# Mutating a minibinder against a COX assembly protein

The binder covers a helical surface on a mitochondrial COX assembly protein from Auriculariales. A patch of leucines and valine lies at one end, a phenylalanine at the other, and a stretch rich in arginine between them.

Target sequence: MHPLLTDTRREVCKEFVEALEACHASPFKKYTGQCNGIKHELNMCLRHLRVETAEKNRAEARLRKQKFEDSMKENEV

Starting binder, 89 residues: HIHSVLMMLDVKKPLKKVKSEKDALKLKRKIVKSVERKFRRLSGRKAKITGILDEKEATLYVNIYDELSEDEIIDIALEIEDQMFIELL

Co-folded model of the target and the binder:
């Protein structure tokens, strides 16, 4: 089950996600650093998305925390 | 004042390799340690970090506790979520 933010990352940065997944399919490339350029490009794409939605992201983080704490009260008594 | 912030990490891919409770605990500890290192790198602070693994939802719930303001911890945590997305991909 994927959180909504994860789905957005895959959609907005789709070509970089797919490129990194393809690169990681080769353990040789993964462990020799040949995927680092793709990781950098994906990081820049994700940073751009995060900065554009900063206030929304903070509101969502607080909401997730509230829901989590409510769920834990029911389970930790 | 200690503030806490929740991160939610998608662990579906690494969970596919987990065959036992020992493996699940090891995966949780490894990811929590990675989050702690990233928080220290981004903030210069050693936060208290705990994790709860929900195997059914394939989600690791990570709480970060620190004296920074809630907004500061949220901003760092969101950057860490992005870095963990890349790392676990």
């Amino acid at each position: 089950m994927h959180p909504l933010l994860t789905d957005t990352r895959r959609e907005v940065c789709k070509e970089f996600v797919e490129a990194l997944e393809a690169c990681h399919a080769s353990p040789f490339k993964k462990y020799t650093g040949q995927c680092n350029g793709i990781k950098h490009e994906l990081n820049m794409c994700l940073r751009h998305l995060r900065v554009e939605t900063a206030e929304k992201n903070r509101a969502e983080a607080r909401l997730r925390k509230q829901k989590f704490e409510d769920s834990m009260k029911e389970n930790e008594v | 004042h200690i503030h806490s912030v929740l991160m939610m990490l998608d662990v579906k891919k690494p969970l596919k390799k987990v065959k036992s409770e020992k493996d699940a605990l090891k995966l949780k500890r490894k990811i929590v340690k990675s989050v702690e290192r990233k928080f220290r790198r981004l903030s210069g602070r050693k936060a208290k970090i705990t994790g709860i693994l929900d195997e059914k939802e394939a989600t690791l719930y990570v709480n970060i506790y620190d004296e920074l303001s809630e907004d500061e911890i949220i901003d760092i945590a969101l950057e860490i979520e992005d870095q963990m997305f890349i790392e676990l991909l």

All structures and binding effects here are computed predictions, not experimental findings.

The binder's third helix runs along this surface, offering acidic side chains to the arginines and nonpolar ones to the patch. Its first strand lies against target Arg64, Lys65 and Phe68. Each mutant is made from, and compared with, the current lead, which is initially the starting binder.

## Lysine 30 to glutamate

This mutation has no appreciable effect on predicted binding. Position 30, in the binder's second helix, makes no lasting target contact with either charge. The current lead stays.

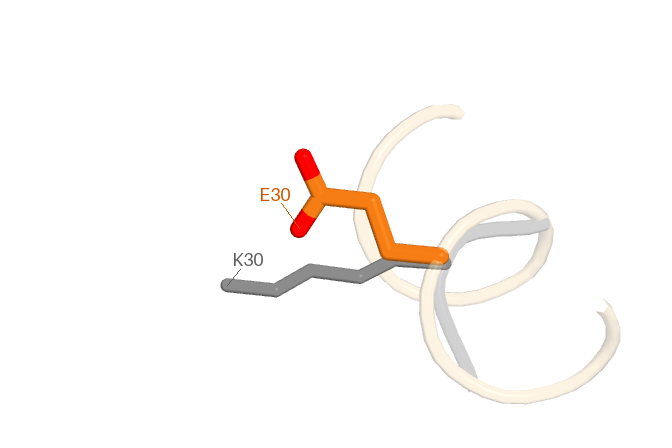
Lysine 30 to glutamate, with the old side chain gray and the new one orange; target residues, blue in other close-ups, are too distant to appear. Each close-up shows one of several predicted models, with close polar atoms joined by dashes; the discussion ignores those that don't recur across predictions.

## Leucine 6 to phenylalanine

With this mutation, predicted affinity goes down. Leu6, on the first strand, rests against target Arg64, Lys65 and Phe68, whereas phenylalanine finds no steady partner. Binder Ser4 also loses a hydrogen bond to target Lys65, although binder Phe85 gains contact with target Leu46. The ring may fit this site poorly, and it is not kept.

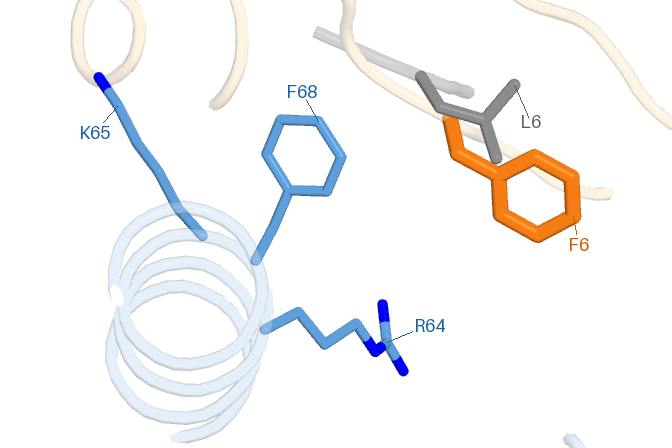
Leucine 6 to phenylalanine, beside target Arg64, Lys65 and Phe68.

## Lysine 12 to glutamine

By the model's reckoning, this mutant binds about as well as the current lead. Neither side chain engages the target steadily from the first helix, and lysine stays.

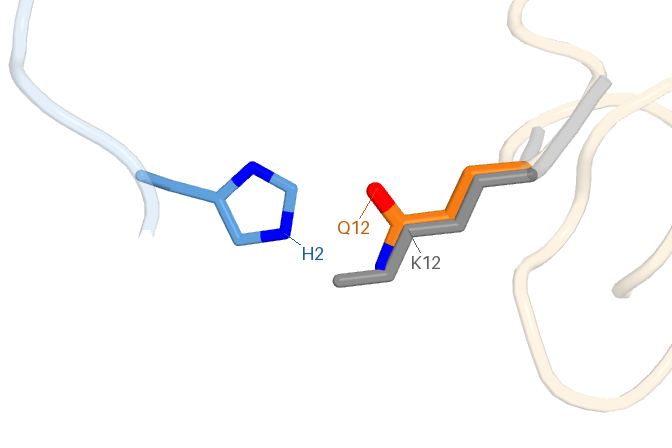
Lysine 12 to glutamine, with target His2.

## Leucine 89 to isoleucine

The predicted effect of this swap is neutral. At the binder's tail, both isomers lie against target Val17, Leu20 and Glu21, suggesting some freedom of shape. A new backbone hydrogen bond to target His24 brings no clear benefit, and leucine remains.

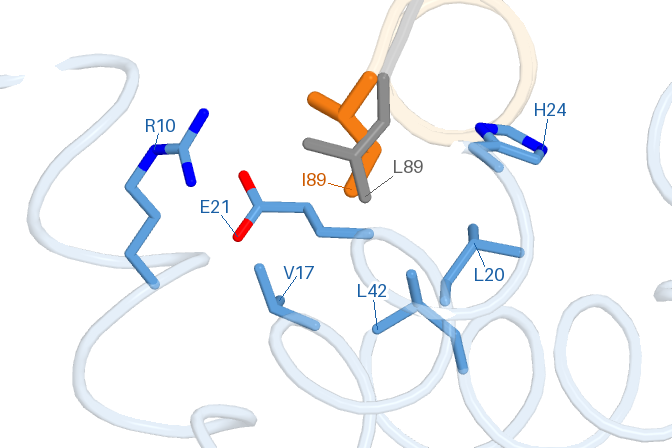
Leucine 89 to isoleucine, near target Val17, Leu20, Glu21 and His24.

## Aspartate 10 to tyrosine

Under this mutation, computed affinity holds steady. The first-strand aspartate only grazes target Thr6, and tyrosine merely brushes target His2 and Thr6. The change is not carried forward.

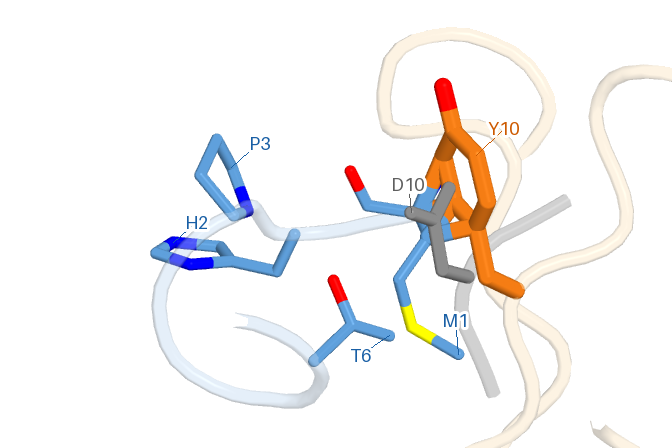
Aspartate 10 to tyrosine, with target Met1, His2, Pro3 and Thr6.

## Glutamate 70 to arginine

The model rates this mutant a far weaker binder than the current lead. Glu70, in the third helix, forms salt bridges with target Arg62 and Lys65. Arginine would put a positive charge beside two others, so repulsion is a likely cause, though the mutant cannot be placed reliably enough to read its contacts. Glutamate stays.

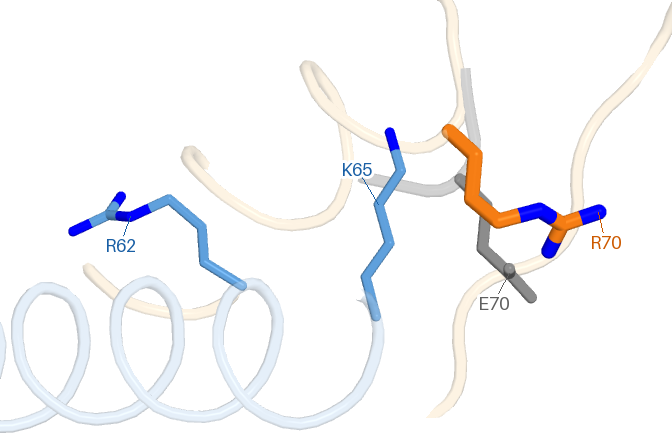
Glutamate 70 to arginine, with target Arg62 and Lys65.

## Isoleucine 52 to asparagine and leucine 78 to lysine

The pair's predicted effect is unfavorable. Position 52, on the second strand, loses a glancing contact with target Phe68, while position 78, in the third helix, moves from target Asn57 to Arg50. The binder shifts, and despite new contacts elsewhere, its Ser4 and Leu6 let go of target Lys65. Lysine may be unwelcome among arginines, but neither mutation can be blamed alone. Both are dropped.

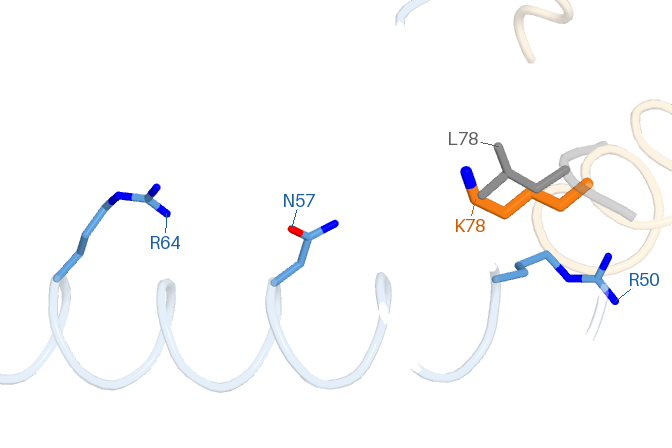
Leucine 78 to lysine, among target Arg50, Asn57 and Arg64.

## Aspartate 75 to glycine and phenylalanine 85 to valine

With these two third-helix mutations, modelled affinity falls. Glycine gives up a salt bridge to target Arg58 and generally destabilizes helices. Valine reaches target Leu46 but abandons Arg9, Arg10 and Val17, which the ring covers. Either loss could matter, and a new salt bridge from binder Asp10 to target Arg10 apparently fails to compensate. Neither mutation is kept.

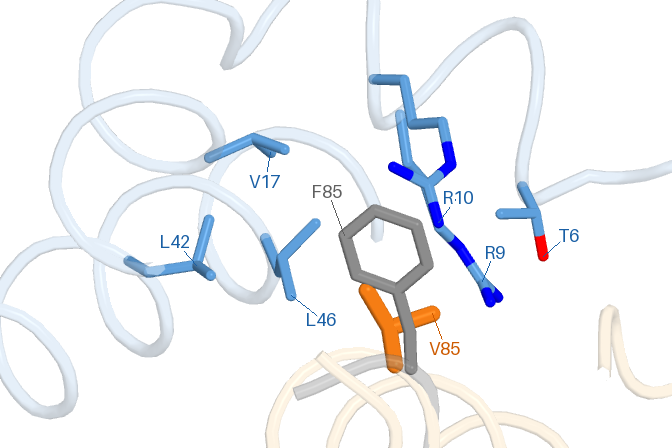
Phenylalanine 85 to valine, near target Arg9, Arg10, Val17 and Leu46.

## Leucine 88 to phenylalanine

This mutant is predicted to bind more strongly than the current lead and takes its place. Neither residue, at the end of the third helix, holds a steady target contact. Binder Phe85 gains target Leu46 and binder Asp82 loses its packing against target Arg50, but both changes also occur in the neutral tyrosine 10 mutant. The contacts therefore do not explain the gain.

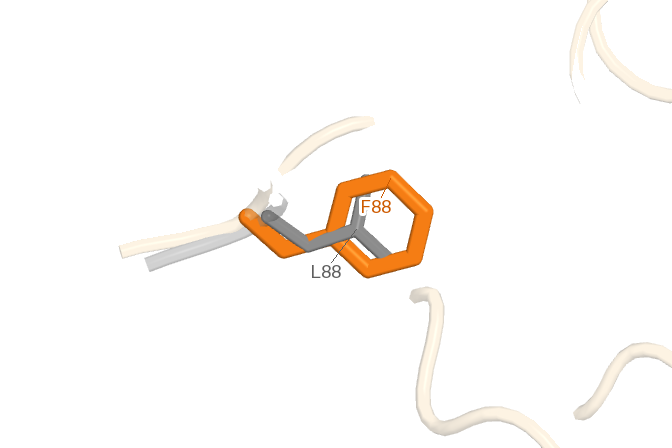
Leucine 88 to phenylalanine, with no target residue near enough to show.

## Glutamate 79 to tryptophan

The computed effect on binding is unfavorable. Both side chains lean on target Arg50. The third helix gains contacts elsewhere, but binder Ser4 loses its backbone hydrogen bond to target Lys65, and binder Leu6 leaves target Lys65 and Phe68. The cost may lie in this loosened strand or in removing a negative charge beside arginine. Glutamate is retained.

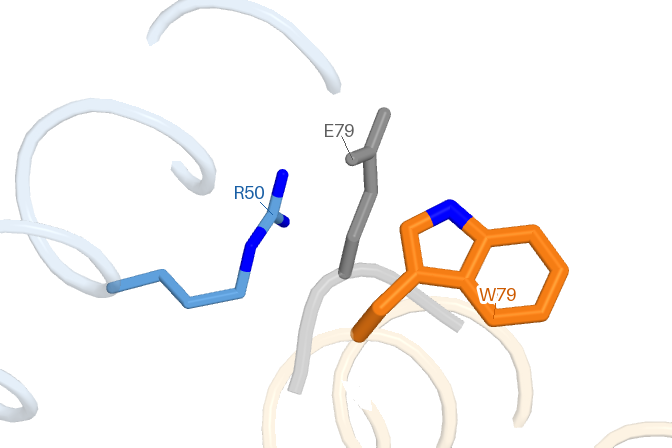
Glutamate 79 to tryptophan, beside target Arg50.

## Aspartate 71 to asparagine

Under this mutation, predicted affinity goes up, and the mutant becomes the current lead. This third-helix position still rests against target Arg58, while its salt bridge to target Arg62 becomes a hydrogen bond. A neutral amide may be cheaper to bury, or may ease repulsion among the binder's neighboring acids.

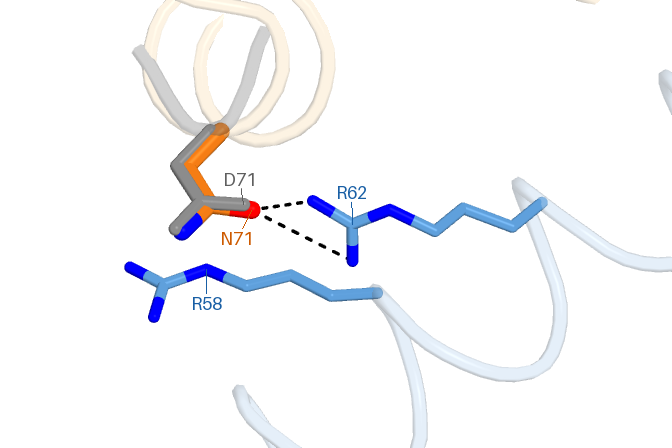
Aspartate 71 to asparagine, with target Arg58 and Arg62.

## Aspartate 82 to glycine

By the model's estimate, this mutant binds far more weakly than the current lead. From the third helix, Asp82 forms salt bridges with target Arg9 and Arg50 and touches Leu46. Glycine only skims Arg50, and the binder shifts and sheds other contacts. The aspartate appears to be an anchor, and it stays.

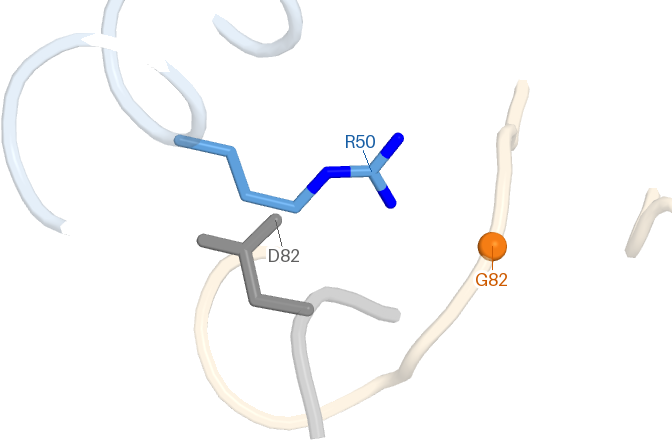
Aspartate 82 to glycine near target Arg50, with the old binder laid onto the new pose.

## Serine 4 to tyrosine and leucine 6 to glutamate

The predicted effect of this first-strand pair is strongly unfavorable. The backbone hydrogen bond from position 4 to target Lys65 disappears, as does the packing of position 6 against target Arg64, Lys65 and Phe68. The binder moves, parting its Met8 from target Arg64 and its Tyr61 from target Phe68. The two mutations' contributions cannot be separated, and both are discarded.

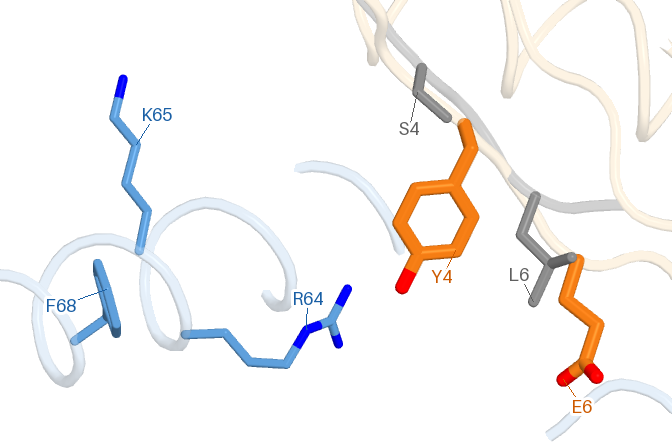
Serine 4 to tyrosine and leucine 6 to glutamate, with target Arg64, Lys65 and Phe68.

## Isoleucine 74 to threonine and leucine 78 to tyrosine

With this third-helix pair, expected affinity holds steady. The smaller Thr74 keeps target Arg58 but loses Ala61 and Arg62. Tyr78 preserves the contacts leucine now makes with target Arg50 and Asn57, adding hydrogen bonds to the Asn57 backbone and to target Arg64. Gains and losses may cancel, and the current lead is unchanged.

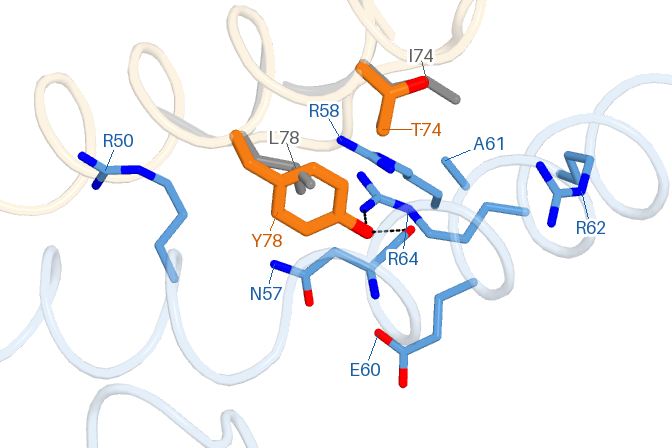
Isoleucine 74 to threonine and leucine 78 to tyrosine, along target Arg50, Asn57, Arg58, Ala61, Arg62 and Arg64.

## Isoleucine 73 to leucine and leucine 78 to asparagine

The model makes this mutant a stronger binder than the current lead, so both third-helix mutations carry forward. Position 73 has no lasting target contact before or after, while Asn78 keeps target Arg50 and releases Asn57. Binder Ser4 regains a hydrogen bond to target Lys65, but it does so in the preceding neutral mutant too. The contacts offer no clear explanation, and neither mutation earns the credit alone.

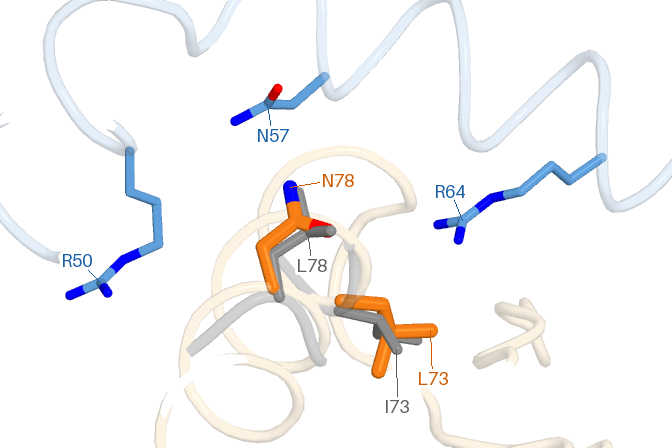
Isoleucine 73 to leucine and leucine 78 to asparagine, with target Arg50, Asn57 and Arg64.

## Leucine 6 to tyrosine and glutamate 81 to glutamine

The modelled effect is strongly unfavorable. Tyr6 keeps leucine's partners, but Gln81, in the third helix, loses the salt bridge to target Arg64 and only brushes Arg9. The binder shifts, and its Met8 and Tyr61 lose their target contacts. Added bulk, lost charge or both could be responsible, and the pair is dropped.

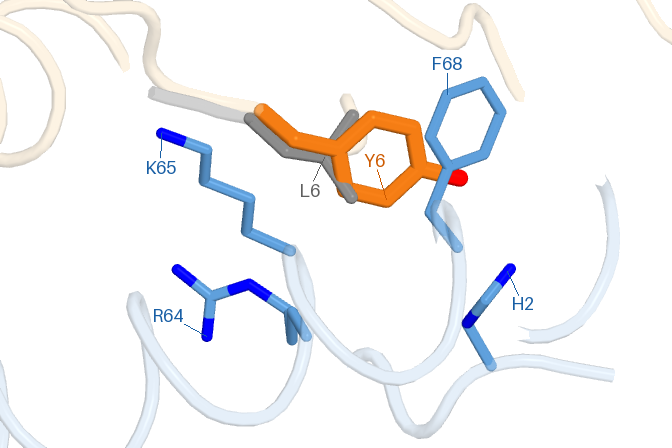
Leucine 6 to tyrosine, with target His2, Arg64, Lys65 and Phe68.

## Isoleucine 86 to phenylalanine

Under this mutation, predicted affinity drops sharply. Ile86, late in the third helix, nestles among target Lys39, Leu42, Asn43 and Leu46. Phenylalanine keeps the first two and reaches target Leu20, but loses Asn43 and Leu46. The site seems to suit a compact, branched side chain better than a flat ring, and isoleucine stays.

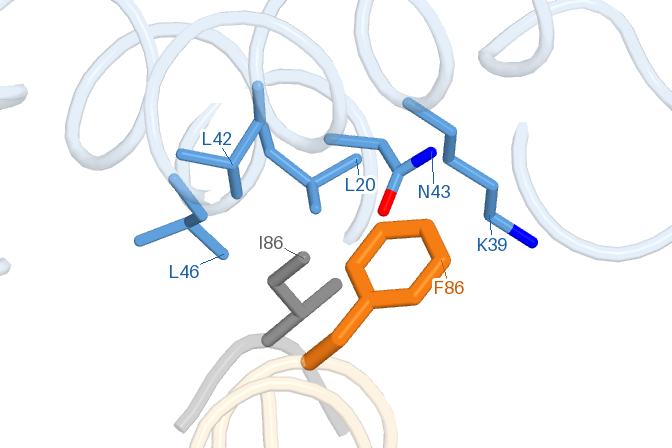
Isoleucine 86 to phenylalanine, among target Leu20, Lys39, Leu42, Asn43 and Leu46.

## Leucine 6 to isoleucine

This mutant is predicted to bind about as well as the current lead. Isoleucine holds target Arg64 and Phe68, giving up Lys65 while adding a backbone hydrogen bond to Arg64. Binder Tyr61 loses target Phe68. An aliphatic residue of the same size seems acceptable on this strand, but leucine is kept.

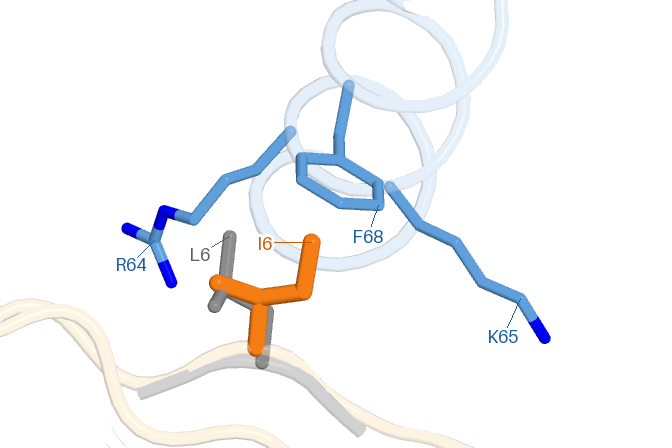
Leucine 6 to isoleucine, beside target Arg64, Lys65 and Phe68.

## The resulting design

The best design overall carries aspartate 71 to asparagine, isoleucine 73 to leucine, leucine 78 to asparagine and leucine 88 to phenylalanine. It is predicted to bind far better than the starting binder, with a confidently modelled interface.

Final sequence: HIHSVLMMLDVKKPLKKVKSEKDALKLKRKIVKSVERKFRRLSGRKAKITGILDEKEATLYVNIYDELSENELIDIANEIEDQMFIEFL

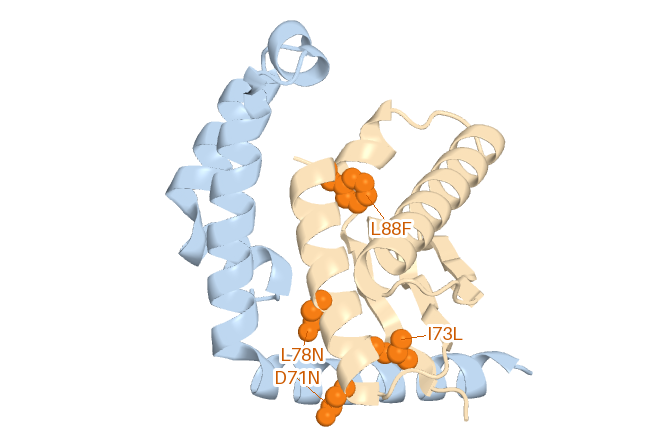
The final complex, with the target pale blue, the binder pale orange and side chains that differ from the start as orange spheres.

## What this target wants from a binder

The predictions favor a helix with well-placed acids. Binder Glu70 pairs with target Arg62 and Lys65, and binder Asp82 with target Arg9 and Arg50. Binder Glu79 is also preferred over tryptophan beside Arg50. Binder Asp75 and Glu81 look worth keeping, though each is changed only alongside another residue. Not every arginine contact needs a charge, since neutral asparagine is favored at binder position 71.

Among the binder's nonpolar contacts, the predictions favor fit over bulk: isoleucine at 86, leucine or isoleucine at 6 and 89, and probably the ring at 85. They also favor phenylalanine at 88 and the pairing of Leu73 with Asn78, for reasons the contacts leave open.

The changes to avoid, by these predictions, are reversing the charge at 70, removing the side chain at 82 and placing aromatic rings at 6 or 86. Mutants whose first strand pulls away from target Arg64, Lys65 and Phe68 also tend to fare worse, even when the helix gains contacts.